Designing a minibinder for a type III secretion chaperone-like protein

The target is a type III secretion system (T3SS) chaperone-like protein, or possibly one domain of it.

Target sequence: MERFIQSVYDHFELLPDEDNVFNVDEDTFIYLGEQSDVITLLCPCFPVPHEQHSLMALLALNCQGDTIYGAEEGIVVARRVVDTEASAVDMAQHFNAFIGDIFSAKKFFVPG

Starting binder: MSLREVLREAFEEFVSDLDAEERKGLRWLKKHYEIEKIISFAERLAERLSSDEEERIRLGVRILRHVLRPSIRYAIRALQ

The two are predicted to dock like this:
């Protein structure tokens, strides 16, 4: 966990708060979990869309990379797993890619 | 007081601070989604992130507010 937090700070000058939450912007918060040998990045994104084509697009995103989109209690939640033994550069890249994936998803699935 | 009860109070407090446009968004959310599930989500996530009761309460209230705000913005955009 400490190496991950240090890597994100060294690359992006962003620190988590006292609850281990990264405040990326006013609508985007990344929660950190650590279990066994992995760090889990978790971000609630938006409510589950009702349109079937949107649901199919979300499923397709799960096949494209390391960010996985699930539904919990009607909320789309993005997840990414980062190996605690990854290099600092790889940790920063995972964090950056996670944010990029989330912004791309919001752009496609939020009307307007 | 239980975590669920604290979260319900936090929800009511959040609603009391909404402006007119945000209240329209909330009405849309209530029509299309189950608000109790958003409360349940915050409770379950806080329980996964911490074993300490005081930390769970703090995290749960925070998660609830953080999920509600983007959800209302999503709803406002959907009304447009």
């Amino acid at each position: 966990m400490e190496r991950f937090i240090q890597s994100v700070y060294d690359h992006f000058e962003l620190l988590p708060d006292e609850d281990n939450v990264f405040n990326v912007d006013e609508d985007t918060f990344i929660y950190l979990g650590e279990q066994s040998d992995v760090i889990t990045l978790l971000c609630p994104c938006f409510p589950v869309p009702h349109e079937q084509h949107s649901l199919m697009a979300l499923l397709a995103l799960n096949c494209q990379g390391d960010t996985i989109y699930g539904a919990e209690e009607g909320i789309v939640v993005a997840r990414r797993v980062v190996d605690t033994e990854a290099s600092a550069v790889d940790m920063a890249q995972h964090f950056n890619a996670f944010i990029g994936d989330i912004f791309s998803a919001k752009k496609f699935f939020v009307p307007g | 007081m239980s975590l669920r009860e604290v979260l319900r109070e936090a929800f009511e407090e959040f609603v009391s601070d909404l402006d007119a446009e945000e209240r329209k968004g909330l009405r849309w959310l209530k029509k299309h989604y189950e608000i109790e599930k958003i409360i349940s989500f915050a409770e379950r996530l806080a329980e996964r992130l911490s074993s300490d009761e005081e930390e769970r309460i703090r995290l749960g209230v925070r998660i609830l507010r953080h999920v509600l705000r983007p959800s209302i913005r999503y709803a406002i955009r959907a009304l447009q």

All structures and binding effects here are computed, and none has been tested experimentally.

1. How does p.Tyr74Ser + p.Ala78Ile affect recognition of the target? Predicted recognition suffers. In the binder's fourth helix, Tyr74 lies against the target's Pro47, Val110 and Pro111, while Ala78 only grazes Pro111. The variant cannot be placed reliably, so its contacts are unknown. Losing the large ring is a plausible cause, but the replacements cannot be judged separately.

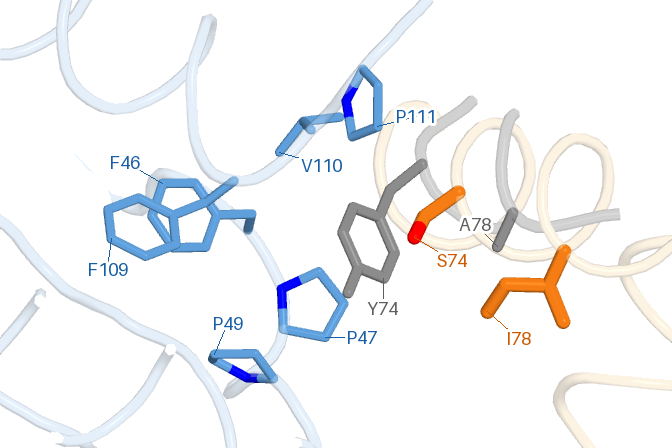
Close-up of p.Tyr74Ser + p.Ala78Ile near target Pro47, Val110 and Pro111, with old side chains gray, new ones orange and target residues blue. The close-ups each come from a single predicted structure, whose polar contacts are dashed; the text goes by what most predictions agree on, which may be fewer bonds.

2. Does p.Val67Phe leave the binder's affinity intact? No, predicted affinity drops. Val67, also in helix 4, nestles against the target's Pro44 and Ile75. Phenylalanine may be too bulky for that spot, though the modeled placement is too uncertain to show it. The starting design remains the parent sequence.

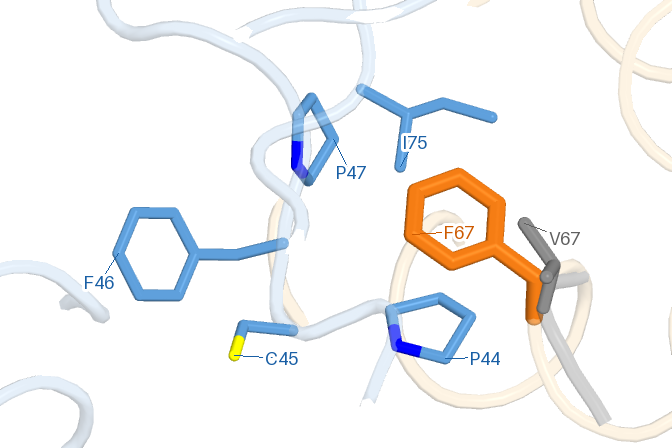
p.Val67Phe beside target Pro44 and Ile75.

3. What would you expect from p.Lys37Arg? Expect stronger binding, probably. In helix 3, the binder's lysine rests against the target's Glu73. Arginine keeps that contact and adds a salt bridge, which may help in this setting, since its broad charged tip pairs readily with a carboxylate. Arg37 enters the parent sequence.

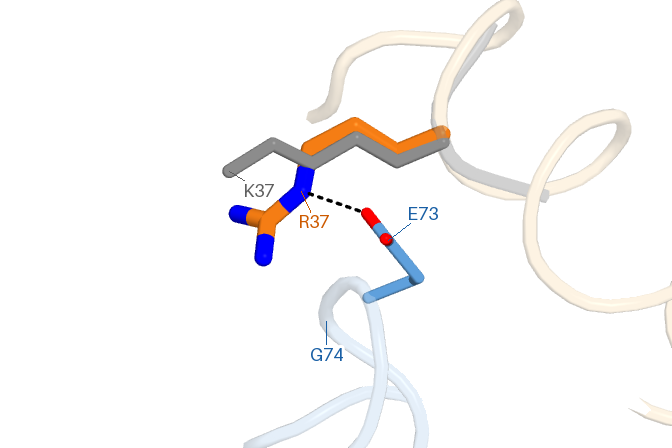
p.Lys37Arg beside target Glu73 and Gly74.

4. Is binding diminished in the p.His66Asn variant? No, it is predicted to be greatly enhanced. Both residues, in helix 4, touch the target's Phe29 and hydrogen-bond to its Tyr31. Elsewhere, binder Tyr74 gains contact with target Phe46, and binder Glu55 no longer sits near the like-charged target Asp19. The smaller amide may let the helix settle better, although these shifts hardly explain so large a gain. Asn66 is carried forward.

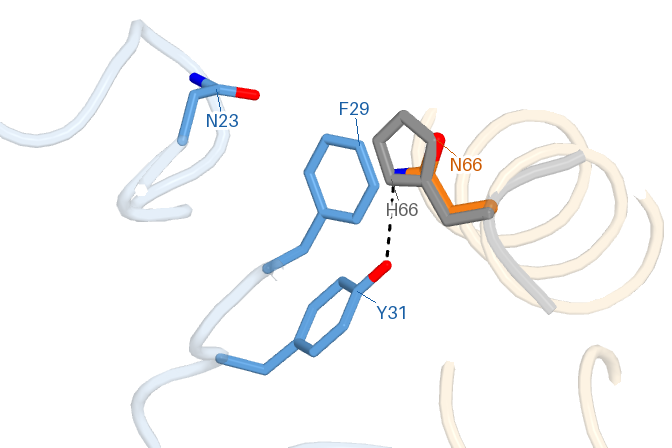
p.His66Asn with target Asn23, Phe29 and Tyr31.

5. What does p.Asn66Ile do to recognition? In the model, recognition suffers badly. Isoleucine still meets the target's Phe29, but its hydrocarbon side chain cannot hydrogen-bond to Tyr31. Binder residues Val67, Pro70 and Tyr74 also lose contacts. The position seems to need a polar group as well as a modest size, so Asn66 stays.

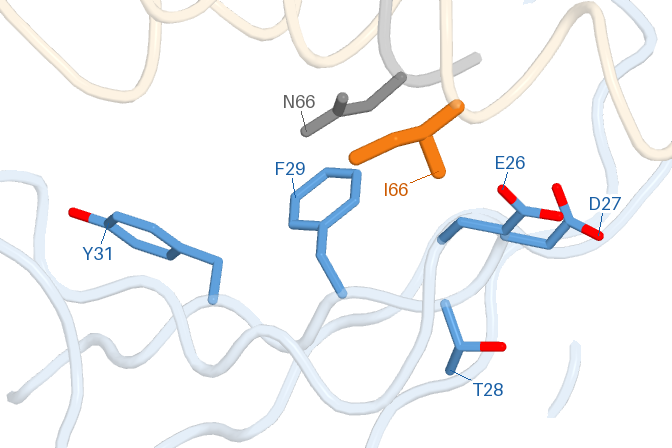
p.Asn66Ile with target Phe29 and Tyr31.

6. Is affinity preserved after p.Arg73Tyr? No, computed affinity falls. From helix 4, the binder's Arg73 forms salt bridges with Glu26 and Asp27 in a target loop. Tyrosine finds no lasting partner, presumably because a neutral ring offers little to this acidic patch. The parent sequence keeps its arginine.

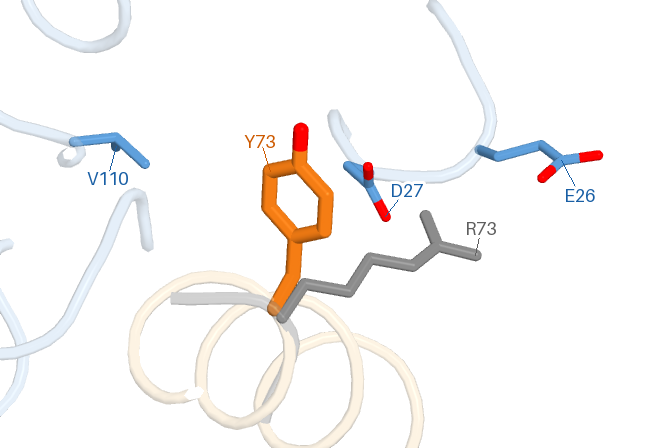
p.Arg73Tyr near target Glu26 and Asp27.

7. What should we expect if p.Arg77Phe is applied? Expect much weaker binding. Near the end of helix 4, Arg77 lies along the target's Val110 and Pro111. Phenylalanine shifts to Pro111 and Gly112, and binder Tyr74 loses target Phe46. A rigid ring may substitute poorly for a long, flexible, positive side chain, even beside nonpolar residues. The replacement is dropped.

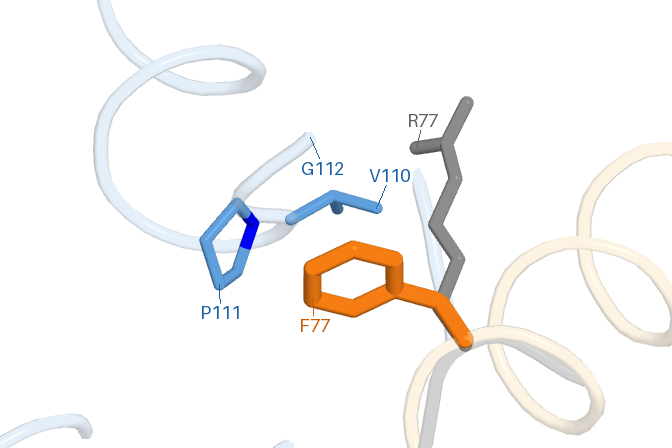
p.Arg77Phe with target Val110, Pro111 and Gly112.

8. Is binding reduced by p.Tyr74Ile? Yes, the predicted reduction is large. The binder's tyrosine spans the target's Phe46, Pro47 and Pro111, whereas isoleucine reaches Phe46 and Val110 and leaves the prolines. Aromatic faces stack well against proline rings, so hydrophobicity alone is probably not enough here, a reading that also fits step 1. Tyr74 stays.

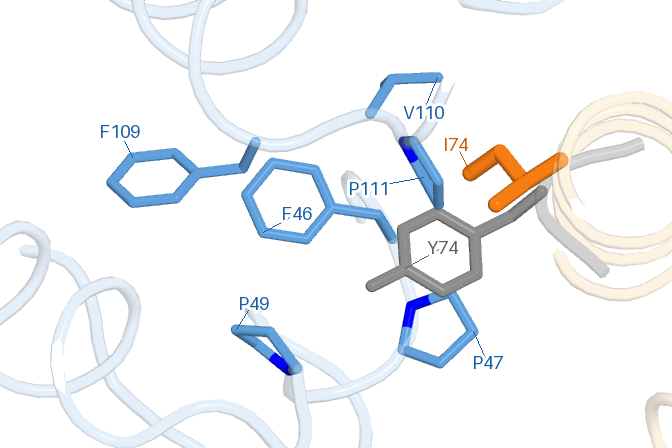
p.Tyr74Ile among target Phe46, Pro47, Val110 and Pro111.

9. How well does the binder recognize the target with p.Arg77Glu? Far less well, the model predicts. Glutamate retains the target's Pro111 but loses Val110, as phenylalanine did. Arginine's reach may matter, or its charge may suit this generally acidic target, though no salt bridge is seen here. Arg77 is retained.

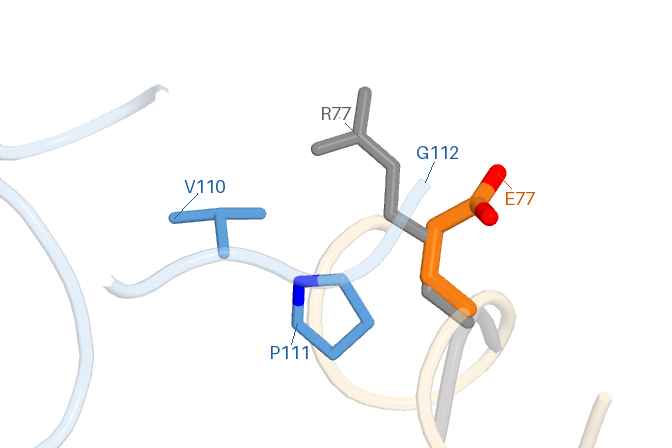
p.Arg77Glu beside target Val110 and Pro111.

10. Does affinity hold up under p.Tyr33Lys? No, predicted affinity drops sharply. Tyr33, in the binder loop before helix 3, touches the target's Pro47 and His50 and hydrogen-bonds to the backbone of Val48. Lysine holds on to none of these, and nearby binder residues His32 and Arg37 lose their hydrogen bond and salt bridge, respectively. The tyrosine appears to anchor this region, and it stays.

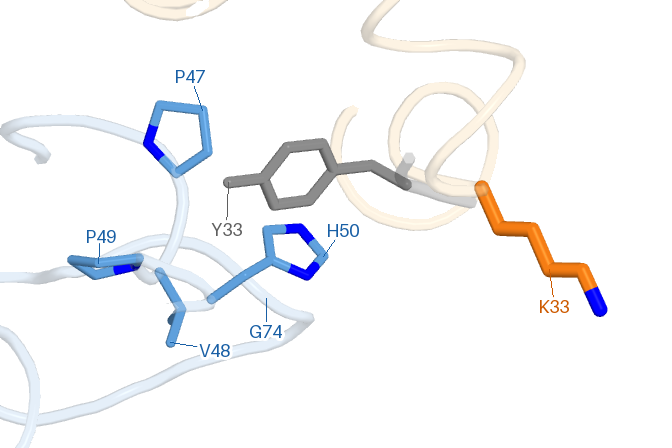
p.Tyr33Lys near target Pro47, Val48 and His50.

11. What would p.Ile63Met be expected to do? Weaken binding, most likely. Either side chain reaches from helix 4 to the target's Tyr31, and the small shifts elsewhere offer no clear explanation. Flexible methionine may simply fit less snugly than branched isoleucine. The parent sequence is unchanged.

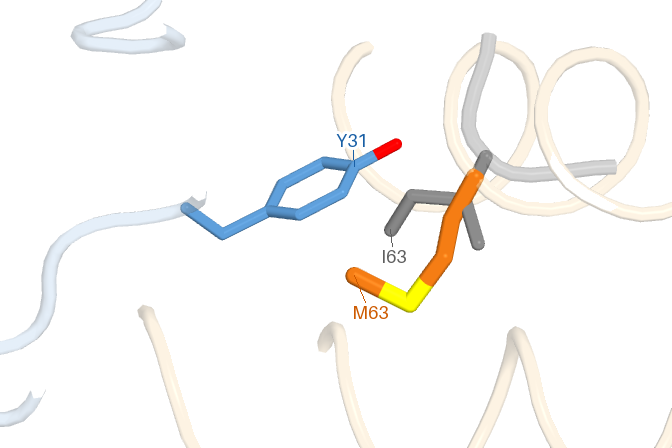
p.Ile63Met against target Tyr31.

12. Is binding diminished in the p.Arg48Glu variant? No, modeled binding is enhanced. In helix 3, the binder's Arg48 pairs with the target's Glu72 but also sits near its positive Arg79. Glutamate gives up that pairing and forms a salt bridge with Arg79, apparently turning a repulsion into an attraction. Glu48 joins the parent sequence.

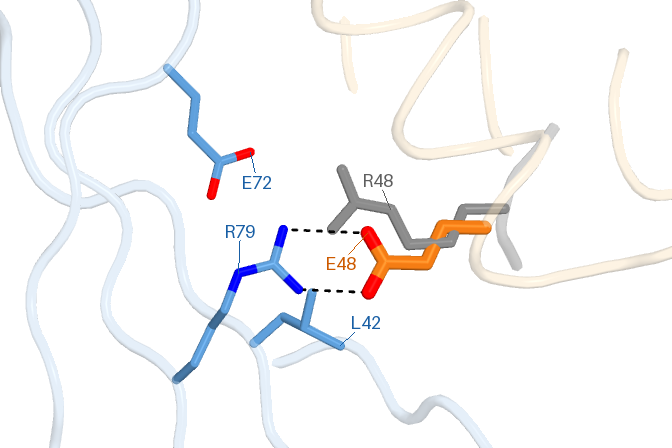
p.Arg48Glu with target Glu72 and Arg79.

13. What effect does the reversal p.Arg37Lys have on recognition? Predicted recognition looks essentially the same. The binder loses its salt bridge from this position to target Glu73, which lysine only brushes. That tempers step 3: arginine's advantage seems to depend on the surrounding sequence, which now includes Asn66 and Glu48. Arg37 stays in place.

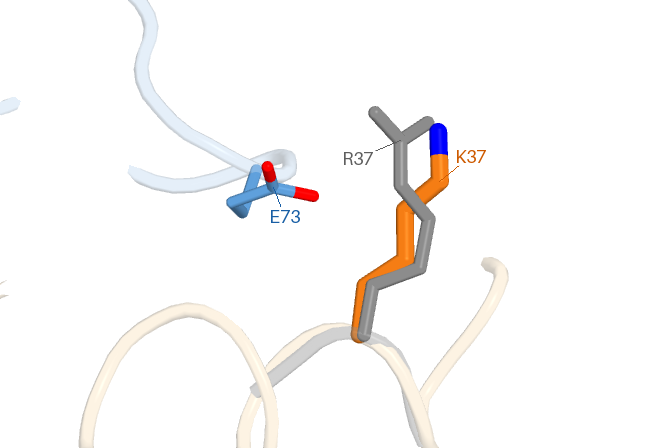
p.Arg37Lys beside target Glu73.

14. Does p.Ser40His + p.Asn66Trp leave affinity intact? No, computed affinity falls steeply. In helix 3, His40 hydrogen-bonds to the target's Glu73, which serine scarcely reached. Trp66 spreads over the target's Val21, Phe29 and Pro44 but loses the hydrogen bond to Tyr31, and other binder residues lose contacts too. That lost bond echoes step 5, though neither replacement is tested alone. Both are discarded.

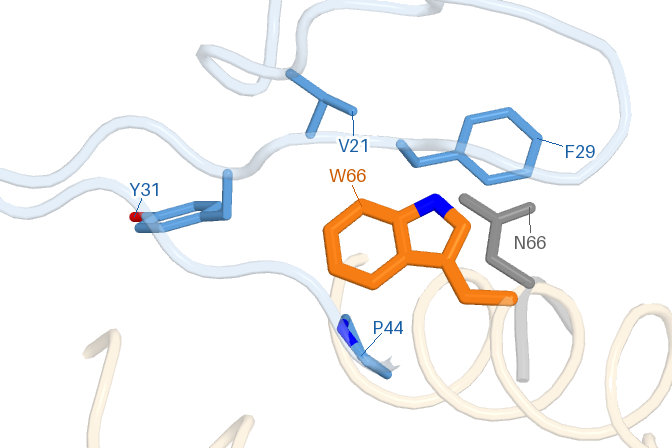
p.Asn66Trp among target Val21, Phe29, Tyr31 and Pro44.

15. What would you expect of p.His32Glu? Expect weaker binding, likely. In helix 2, the binder's His32 leans against the target's His50 and also makes a backbone hydrogen bond with it. Glutamate keeps the bond but loses the close fit, and binder Tyr74 slips off target Phe46. The histidine ring seems to contribute, so it remains.

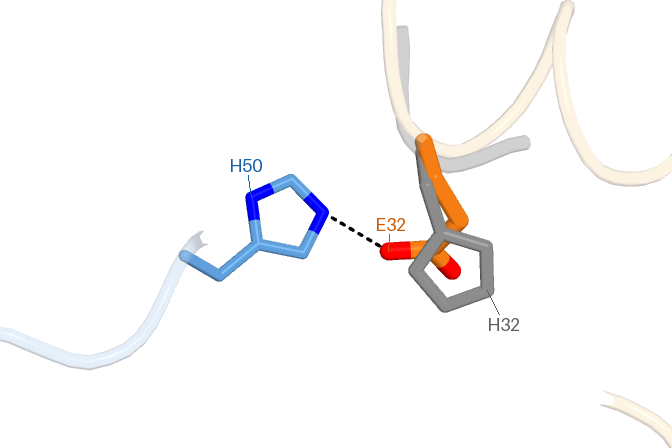
p.His32Glu beside target His50.

16. Is binding lessened by p.Arg44Asp? No, it is predicted to be undiminished. In this model the binder's Arg44, in helix 3, pairs with the target's Glu72 while lying near its Arg79. Aspartate loses the pairing, escapes that repulsion and meets another with Glu73. These effects may cancel, or the position may matter little. Without a gain, Arg44 stays.

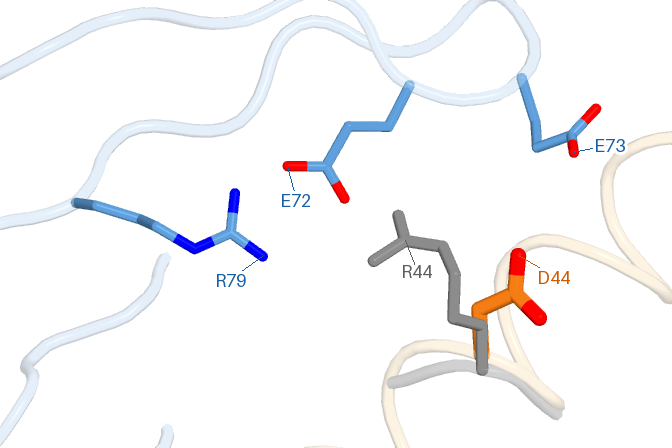
p.Arg44Asp near target Glu72, Glu73 and Arg79.

17. How does p.Phe41Leu + p.Pro70Ile change recognition? Predicted recognition improves. In helix 3, Leu41 keeps the target's Glu72, Glu73 and Ile75 but gives up Pro44 and Val77. Ile70 adds target Phe29 to the existing Asp27 contact, and removing a proline may regularize helix 4. Binder Ile38 now reaches target Ile75, and binder Arg69 hydrogen-bonds to the backbone of target Glu26. The credit cannot be divided, and both replacements enter the parent sequence.

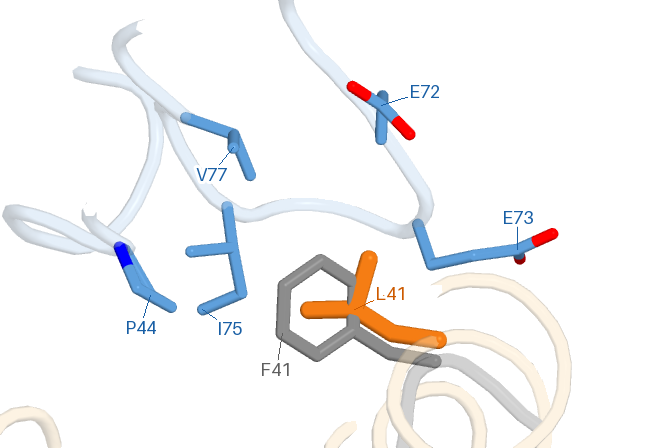
p.Phe41Leu with target Pro44, Glu72, Glu73, Ile75 and Val77.

18. Is affinity maintained with p.Leu59Val + p.Arg73Phe? No, modeled affinity declines. In helix 4, leucine and valine at position 59 both merely skim the target near Asp19 and Tyr31. Phe73 loses the salt bridges to the target's Glu26 and Asp27, while binder His32 loses its hold on target His50. Step 6 makes the missing arginine the likelier cause, though valine may contribute. Neither replacement is kept.

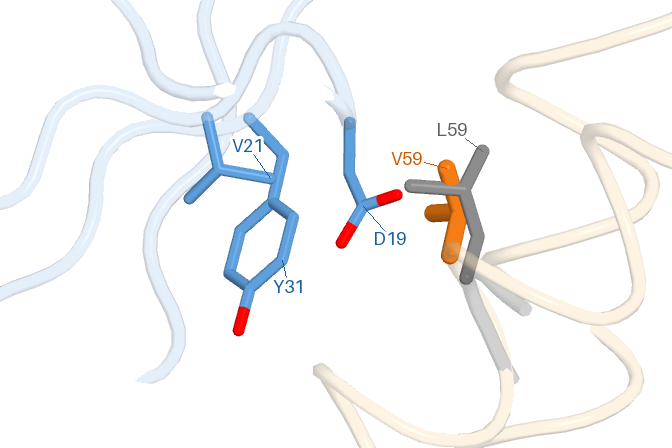
p.Leu59Val near target Asp19, Val21 and Tyr31.

19. What should we expect if p.Arg44Lys is applied? Expect roughly unchanged binding. In the current parent sequence, Arg44 forms its salt bridge with the target's Glu73, and lysine does the same. Since aspartate was also tolerated, this binder position seems to have little influence. Arg44 is retained.

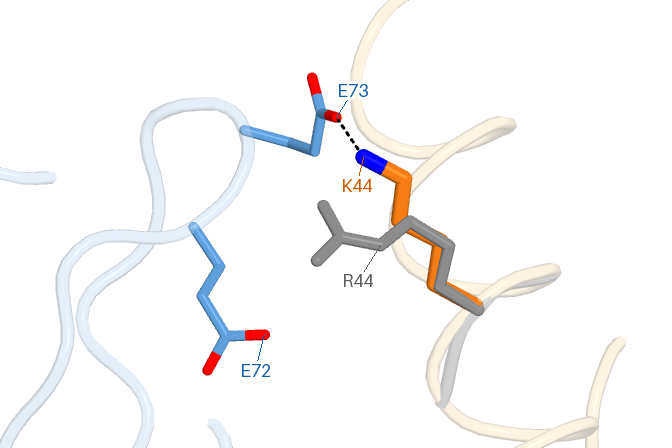
p.Arg44Lys beside target Glu72 and Glu73.

The best design overall is the one from step 17, carrying p.Lys37Arg + p.Phe41Leu + p.Arg48Glu + p.His66Asn + p.Pro70Ile. It is predicted to bind far better than the starting design, with a confidently modeled interface.

Final binder: MSLREVLREAFEEFVSDLDAEERKGLRWLKKHYEIERIISLAERLAEELSSDEEERIRLGVRILRNVLRISIRYAIRALQ

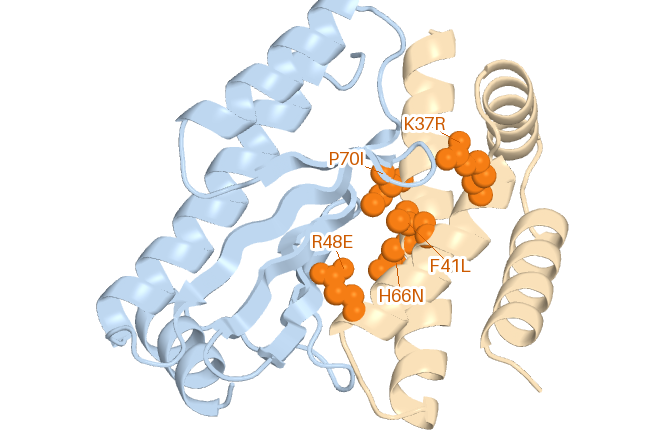
The final complex, with the target pale blue, the binder pale orange and side chains that differ from the start shown as orange spheres.

So what does this target want from a binder? The predictions favor tyrosines at binder positions 33 and 74, covering the target's surface around Pro47, His50 and Pro111, with histidine at 32 alongside. At 66 they favor a small polar side chain that hydrogen-bonds to target Tyr31, with asparagine the best of those tried. Branched nonpolar residues suit 63 and 67, and leucine at 41 with isoleucine at 70 is favored as a pair.

For charge, the predictions favor arginine at binder position 73, facing target Glu26 and Asp27, and glutamate at 48, facing target Arg79. Arginine is also preferred at 77 and helps at 37 in some settings, while 44 accepts either charge. Binder Arg58 and Arg62 pair with the target's acidic loop around Asp19 but were never varied. The models argue against removing either tyrosine, putting aromatic rings at 67, 73 or 77, placing glutamate at 32 or 77, and trading the hydrogen bond at 66 for nonpolar bulk.